# A nanobody against a DnaA C-terminal domain protein

The nanobody covers a patch of helices and loops on the chromosomal replication initiator DnaA C-terminal domain-containing protein of Prosthecomicrobium hirschii. This surface mixes prolines and other nonpolar side chains with arginines and histidines.

Target sequence: MRPRRIMVRTVIAHVARTTGIDATLLASEARSRPIAQARHLAMYLARALCGASYAQIGERLGGRDHTTAHHGVHAAMRRFGLPRPEQLPRAVALRLLLDGPPDLAAEHLVQHGR

Starting nanobody: QVQLVESGGGLVQAGGSLRLSCAASGFPVSRYLMGWYRQAPGKEREFVAAIIRGGGSTYYADSVKGRFTISRDNAKNTVYLQMNSLKPEDTAVYYCAVSVMLGDDIDDYKPYWGQGTQVTVSS

Modelled complex:
Amino acid sequence: MRPRRIMVRTVIAHVARTTGIDATLLASEARSRPIAQARHLAMYLARALCGASYAQIGERLGGRDHTTAHHGVHAAMRRFGLPRPEQLPRAVALRLLLDGPPDLAAEHLVQHGR
Amino acid sequence: QVQLVESGGGLVQAGGSLRLSCAASGFPVSRYLMGWYRQAPGKEREFVAAIIRGGGSTYYADSVKGRFTISRDNAKNTVYLQMNSLKPEDTAVYYCAVSVMLGDDIDDYKPYWGQGTQVTVSS
């Protein structure tokens, strides 16, 4: 059974839902850290799940050029220790989309015995 | 420099259990997605399980969900795959893998694979 194609719009909607950053803010010029991080995750997952070009990703996320989308994907890679989007197992990409980004702060609390 | 060494494979009867280990050197396992993959004879390599940076979020292929558990021990720089309720169709060579950045070039993530460990499940 082949997986169904996921649209870039669907990726953006799920990232907005799981991060609490409205889809219009993700598609805006806003650059605050929480909004930018959510946008970068949307760019990464759009590449991983939709096979969209960097130009298509930039266009859908605020009319940005392909270079900005490429940098956003790599920022998500650095933040979460992720492989190139083309190498991410689809099952992992789907869980990131549905469950949201991992909570890096929770790891810190556990390690300090709280 | 980066090295992954799998161990813990062997022959086991259906319904049995094994624990695989992936000892890593050259990078911290806590900072990167670490994955287990497997390849049976005549088949393509398939994803089994992954553990991601952060609070230890884990992911599984549907065929192993509920039976296999991935975990890591950051102090030993080692990732584990606990395999329970093993079936003959789990027979494969199991590999651990990671993609890491070796230098200062943020675009230069390289994939690394271990040598693999054989798991054979008899009926």
């Amino acid at each position: 059974m082949r997986p169904r194609r996921i649209m870039v719009r669907t990726v953006i909607a799920h990232v907005a839902r799981t991060t609490g950053i409205d889809a219009t803010l993700l598609a805006s010029e806003a650059r605050s850290r929480p909004i930018a991080q959510a946008r970068h995750l949307a760019m990464y997952l759009a590449r991983a799940l939709c096979g969209a070009s960097y130009a298509q990703i930039g266009e859908r996320l605020g009319g940005r050029d392909h270079t900005t989308a490429h940098h956003g994907v790599h920022a998500a890679m650095r933040r979460f220790g992720l492989p190139r989007p083309e190498q991410l197992p689809r099952a992992v990409a789907l869980r990131l989309l549905l469950d949201g980004p991992p909570d890096l702060a929770a790891e810190h609390l556990v390690q300090h015995g709280r | 420099q980066v090295q992954l060494v799998e161990s813990g494979g062997g022959l086991v009867q259906a319904g049995g259990s094994l624990r695989l280990s992936c000892a890593a050197s050259g990078f911290p396992v806590s900072r990167y997605l670490m994955g287990w993959y497997r390849q049976a004879p005549g088949k393509e390599r398939e994803f089994v399980a992954a553990i991601i940076r952060g609070g230890g979020s884990t992911y599984y292929a549907d065929s192993v969900k509920g039976r296999f558990t991935i975990s890591r021990d950051n102090a030993k720089n080692t990732v584990y795959l606990q395999m329970n309720s093993l079936k003959p169709e789990d027979t494969a060579v199991y590999y651990c893998a990671v993609s890491v950045m070796l230098g200062d070039d943020i675009d230069d993530y390289k994939p690394y694979w271990g040598q693999g460990t054989q798991v054979t499940v008899s009926s």

Numbering is sequential along each chain, not by an antibody scheme. All structures and binding effects here are computed, and none is measured. Each variant swaps binder residues in the template, the best design so far, and is compared with it.

## 1. Position 107

Swapping aspartate 107 to glutamate in CDR3 is predicted to boost binding. Both residues hydrogen-bond through their backbone to target Arg84, so that contact does not explain the gain. Glutamate keeps the negative charge with a longer reach, and this variant becomes the template.

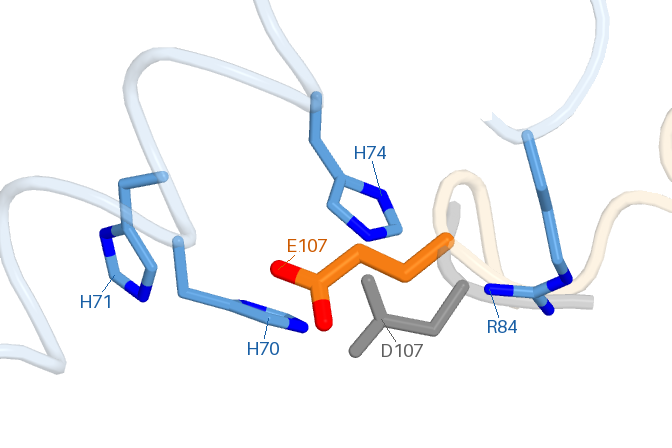
Aspartate 107 to glutamate near target His70, His74 and Arg84, with old side chains gray, new orange and target residues blue. Only one of the repeated predictions is pictured each time, with dashes for its possible hydrogen bonds; the text goes by what most predictions agree on, which may be fewer bonds.

## 2. Positions 54 and 109

With glycine 54 to asparagine in CDR2 and tyrosine 109 to phenylalanine in CDR3, predicted affinity falls sharply. In the template, Gly54 grazes the target, while Tyr109 rests on target Met77 and bonds through its backbone to Arg84. The variant yields no reliable pose, and either swap could be responsible.

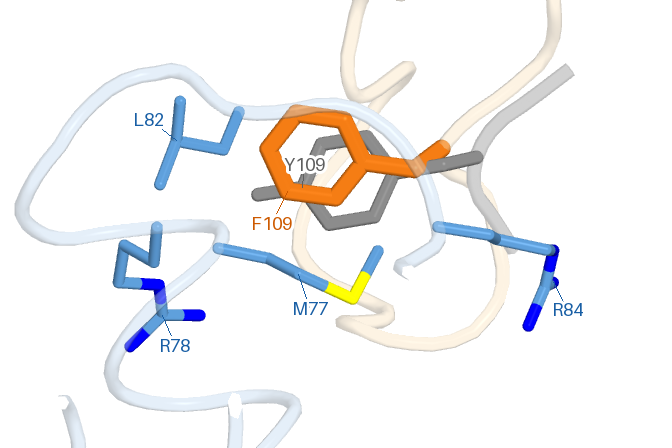
Tyrosine 109 to phenylalanine near target Met77 and Arg84.

## 3. Position 108

Aspartate 108 to leucine in CDR3 leaves predicted affinity about level. Neither side chain holds a steady contact, which may explain the tolerance. Binder Ser99 loses a hydrogen bond to target Gln87, and the template stays.

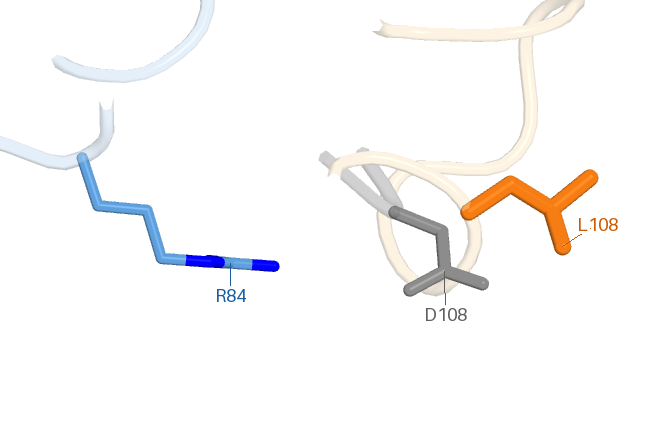
Aspartate 108 to leucine near target Arg84.

## 4. Positions 32 and 33

Tyrosine 32 to histidine with leucine 33 to valine, both in CDR1, ranks far worse. The template's Tyr32 lies against target Gly81, while Leu33 makes a backbone-to-backbone hydrogen bond with that glycine and touches Pro83. Smaller side chains may support this pairing poorly, but no trustworthy pose emerges to check.

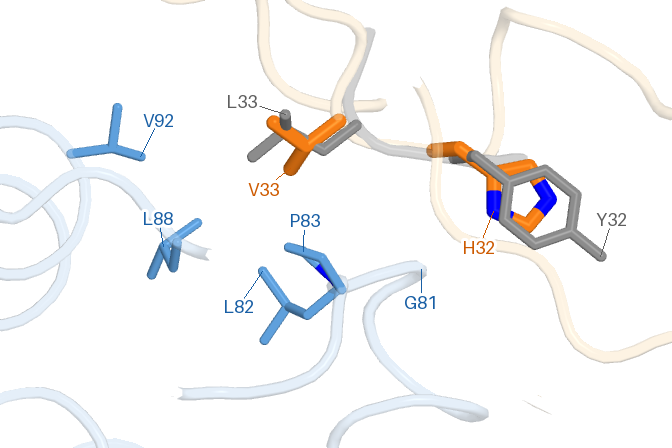
Tyrosine 32 to histidine and leucine 33 to valine near target Gly81 and Pro83.

## 5. Positions 31 and 56

Arginine 31 to leucine in CDR1 with glycine 56 to phenylalanine in CDR2 comes out far behind in the prediction. Position 31 only brushes target Gly81 before and after, and the new ring barely reaches target Asp103. Such faint contacts do not explain the drop.

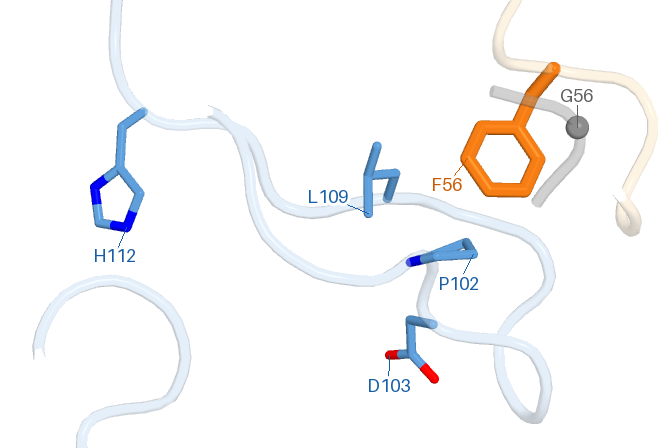
Glycine 56 to phenylalanine near target Pro102 and Asp103.

## 6. Position 51

Isoleucine 51 to proline in CDR2 is predicted to diminish binding greatly. Ile51 has no stable target contact, yet the variant cannot be placed with confidence. Proline lacks a backbone amide hydrogen and may distort the strand leading into the loop.

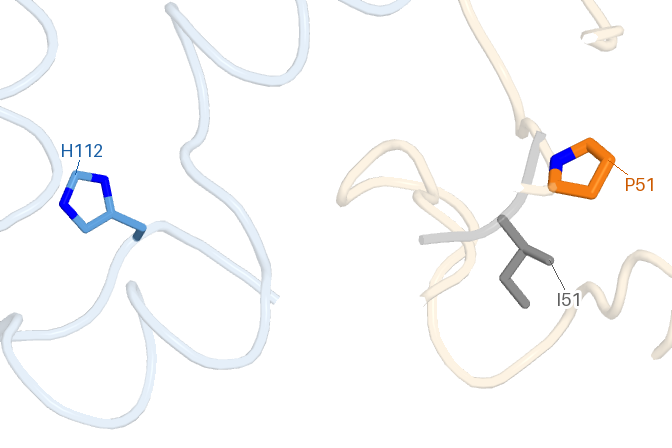
Isoleucine 51 to proline, with target His112.

## 7. Positions 54 and 99

Predicted affinity falls steeply with glycine 54 to serine and, in CDR3, serine 99 to threonine. Ser54 skims target Pro102 and Asp103, and Thr99 keeps target Pro83 but loses the bond to Gln87. Binder Phe47 and Ile52 also lose touch with target Ala91 and Pro102, respectively. Both variants replacing Gly54 fare badly, hinting that this turn needs glycine's flexibility.

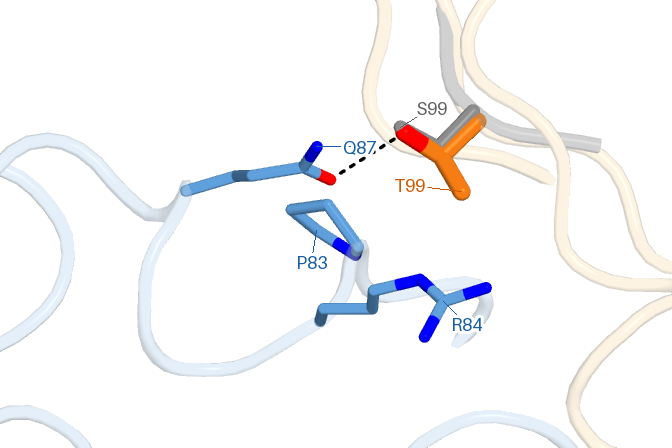
Serine 99 to threonine near target Pro83 and Gln87.

## 8. Positions 52 and 111

Isoleucine 52 to phenylalanine in CDR2 with proline 111 to glutamate in CDR3 ranks better. Phe52 retains target Leu96 and Pro102, and trades Leu82 for Phe80 and Pro101. Position 111 still only grazes target Gln87, to which binder Ser99 loses its bond. The broad ring plausibly fills this nonpolar patch better, though neither swap is tested alone. Both enter the template.

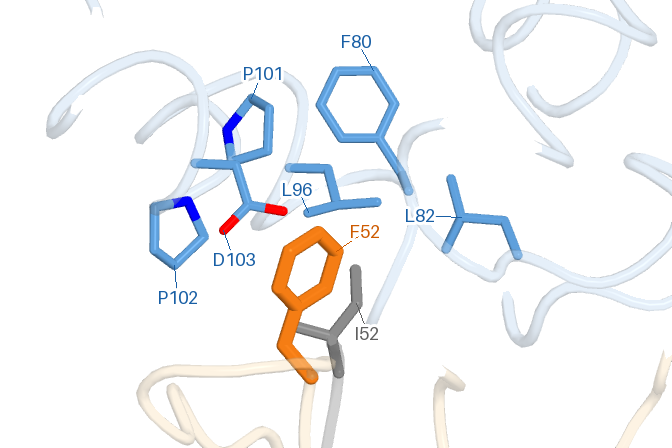
Isoleucine 52 to phenylalanine among target Phe80, Leu96 and Pro102.

## 9. Positions 99 and 104

For serine 99 to histidine with aspartate 104 to glutamate, both in CDR3, predicted affinity falls. His99 touches target Gln87 as well as Pro83, and position 104 keeps its backbone bond to target Arg78. Binder Met101 leaves target His74, so the bulkier histidine may be displacing the loop.

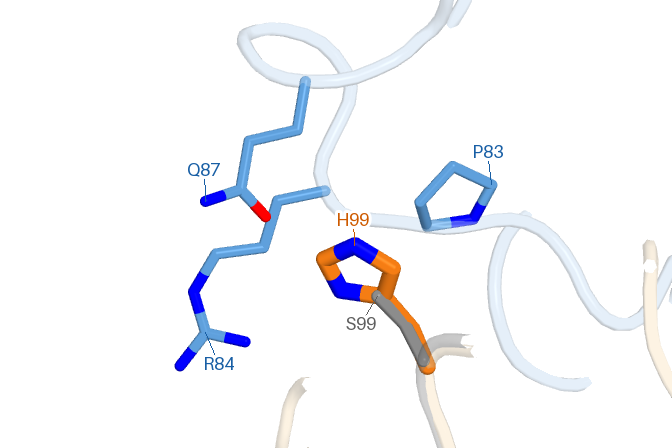
Serine 99 to histidine near target Pro83 and Gln87.

## 10. Positions 99, 101 and 106

Serine 99 to threonine, methionine 101 to proline and isoleucine 106 to serine together come out ahead in the prediction. Thr99 stays on target Pro83. Position 101 releases target His74 and Arg78, while position 106 gives up target His70, His74 and a backbone bond to Arg84.

Binder Glu107 and Tyr109 now lie against target His74, though Phe52 loses target Pro101 and Tyr109 loses a bond to the target's Leu82 backbone. CDR3 seems to settle differently, with no single swap clearly responsible. All three join the template.

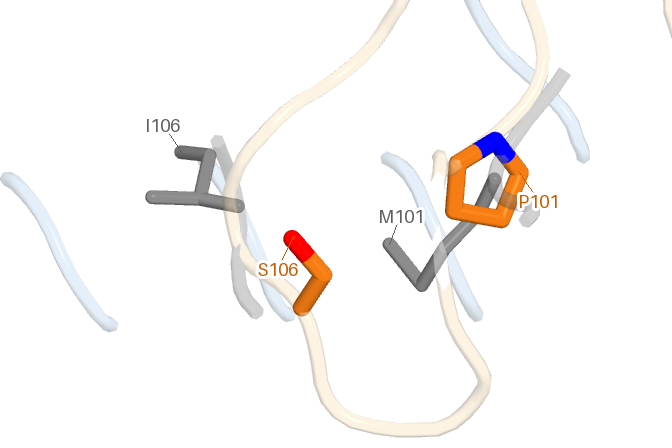
Methionine 101 to proline and isoleucine 106 to serine, with the old binder laid onto the new pose and no target residue close enough to draw.

## 11. Positions 32, 99 and 108

Tyrosine 32 to isoleucine, threonine 99 to isoleucine and aspartate 108 to asparagine rank far worse together. The old residues meet target Gly81, Pro83 and, faintly, Arg84, respectively. With no dependable pose, the cause is unresolved.

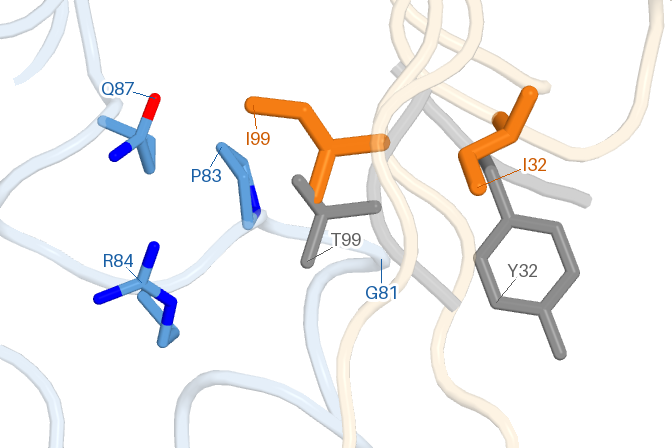
Tyrosine 32 and threonine 99, each to isoleucine, near target Gly81 and Pro83.

## 12. Positions 33 and 52

Leucine 33 to lysine with phenylalanine 52 to proline is predicted to diminish binding severely. The pose is uncertain, but a charge beside target Pro83 and the loss of the ring against target Phe80, Leu96 and Pro102 could each be costly.

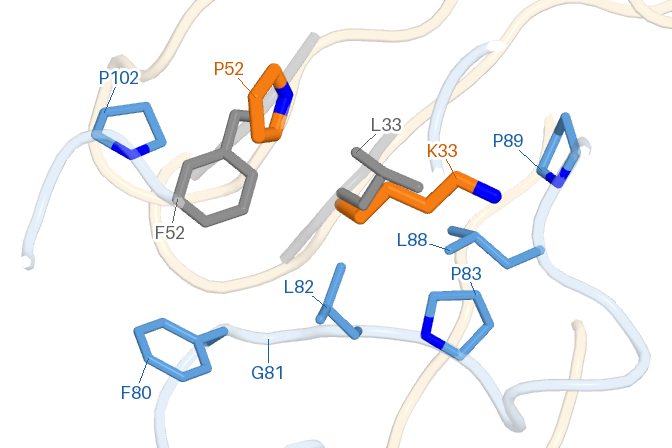
Leucine 33 to lysine and phenylalanine 52 to proline, laid onto the template's pose, near target Phe80, Pro83 and Pro102.

## 13. Positions 52, 99 and 107

Combining phenylalanine 52 to leucine, threonine 99 to tyrosine and glutamate 107 to aspartate sends predicted affinity far down. No convincing pose results. Leucine may underfill the target's Phe80 patch, tyrosine may crowd its Pro83, and aspartate shortens a side chain that hydrogen-bonds to its His70.

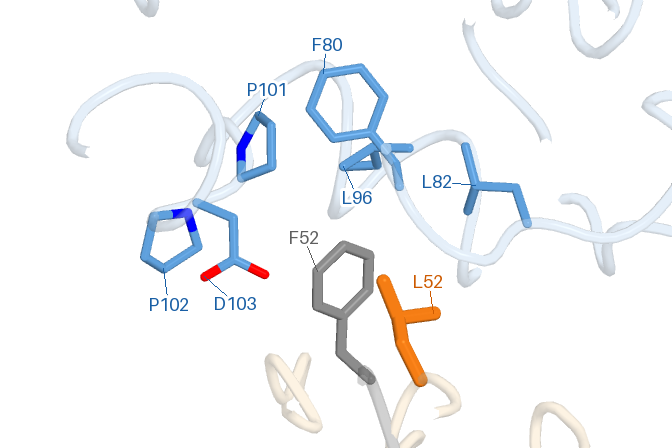
Phenylalanine 52 to leucine near target Phe80, Leu96 and Pro102.

## 14. Positions 32 and 59

Tyrosine 32 to leucine with tyrosine 59 to phenylalanine in CDR2 comes out behind in the prediction. Leu32 still meets target Gly81. Phe59 keeps target Val92 and Arg95 and gains Leu96, which binder Phe52 loses. That contact thus shifts between rings, and the reason for the decline is unclear.

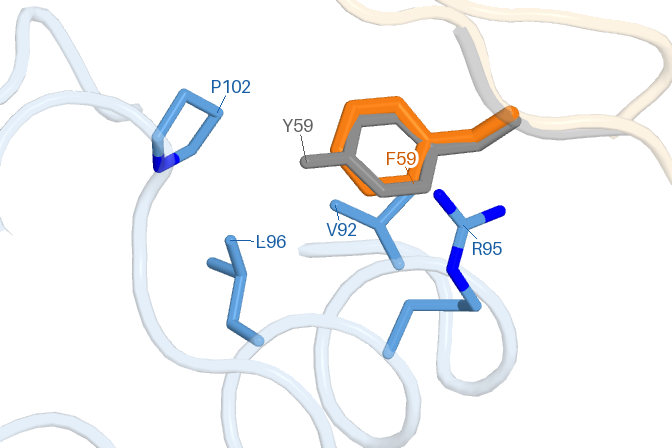
Tyrosine 59 to phenylalanine near target Val92, Arg95 and Leu96.

## 15. Positions 32, 57 and 109

A variant with tyrosine 32 to glutamine, serine 57 to glycine in CDR2 and tyrosine 109 to valine ranks much worse. It shrinks side chains that cover target Gly81, Pro102, and His74 and Met77, respectively. Lost packing is a plausible cause, though the new pose is unreliable.

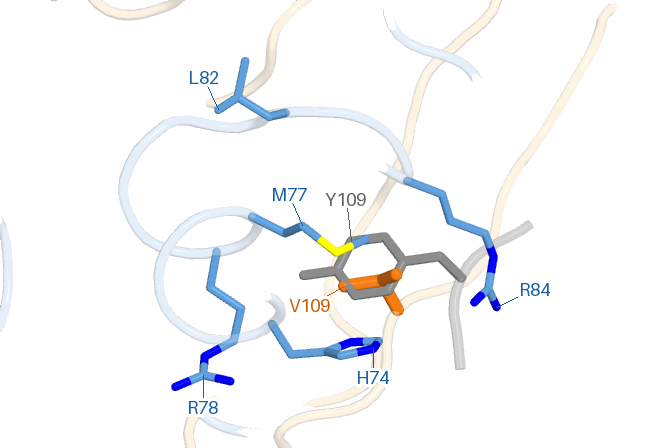
Tyrosine 109 to valine near target His74 and Met77.

## 16. Position 107

Glutamate 107 to aspartate alone leaves predicted affinity essentially unchanged. Asp107 keeps a backbone bond to target His74, loses the packing there and the His70 bond, and forms a salt bridge with target Arg78. Binder Ser106 gains a backbone bond to that arginine.

These changes seem to offset each other, which points to the other swaps in variant 13 as the trouble. The template keeps glutamate.

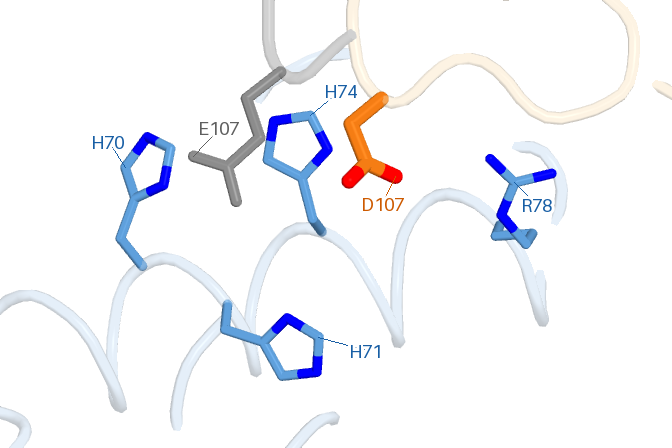
Glutamate 107 to aspartate near target His70, His74 and Arg78.

## 17. Positions 52, 106 and 109

With phenylalanine 52 to leucine, serine 106 to proline and tyrosine 109 to serine, predicted affinity falls heavily. The pose shifts, leaving Leu52 only grazing target Leu82. Pro106 takes over target His74 and Met77, while position 109 moves its backbone bond from target Arg84 to Gln87. The new contacts apparently cannot replace the aromatic rings.

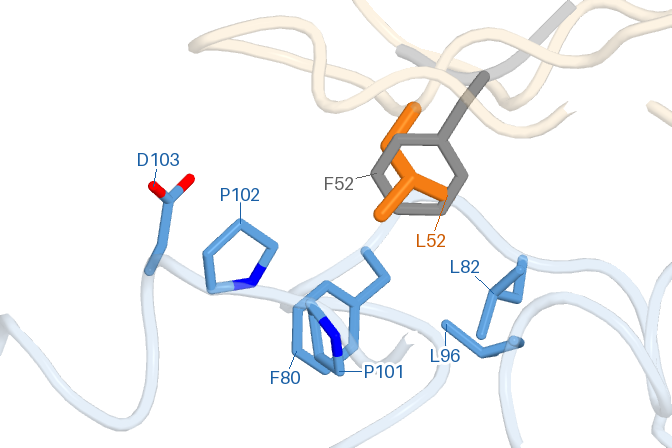
Phenylalanine 52 to leucine near target Phe80, Leu82 and Leu96.

## What the predictions favor

Variant 10 is the best overall, ranking far better than the start with a confidently modelled interface. It carries Phe52, Thr99, Pro101, Ser106, Glu107 and Glu111.

Final nanobody: QVQLVESGGGLVQAGGSLRLSCAASGFPVSRYLMGWYRQAPGKEREFVAAIFRGGGSTYYADSVKGRFTISRDNAKNTVYLQMNSLKPEDTAVYYCAVTVPLGDDSEDYKEYWGQGTQVTVSS

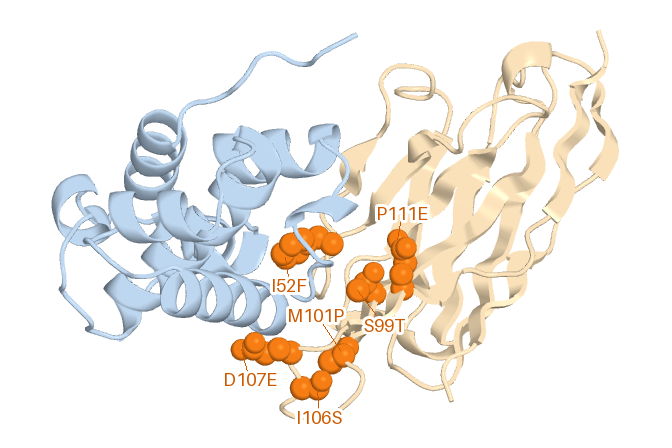
The final complex, with the target pale blue, the binder pale orange and side chains that differ from the start as orange spheres.

The predictions favor aromatic cover of the target's nonpolar surface: binder Phe52 on Phe80, Leu96 and Pro102, Tyr59 on Val92 and Arg95, and Tyr109 on His74 and Met77. Framework Tyr37 and Phe47, never varied, cover target Pro89. Binder Tyr32 and Leu33 hold the target's Gly81 loop through packing and backbone pairing.

Among polar contacts, binder Arg53, also never varied, bonds to the target backbone at Arg79 and Phe80 and forms a salt bridge with Asp103. Either acidic residue suits binder position 107 in the final loop, and a small serine or threonine suits position 99.

The predictions argue against proline at binder position 51. Less certainly, since these swaps came in combinations, they discourage replacing Tyr32, Leu33, Gly54 or Tyr109, shrinking Phe52, or adding bulk at position 99.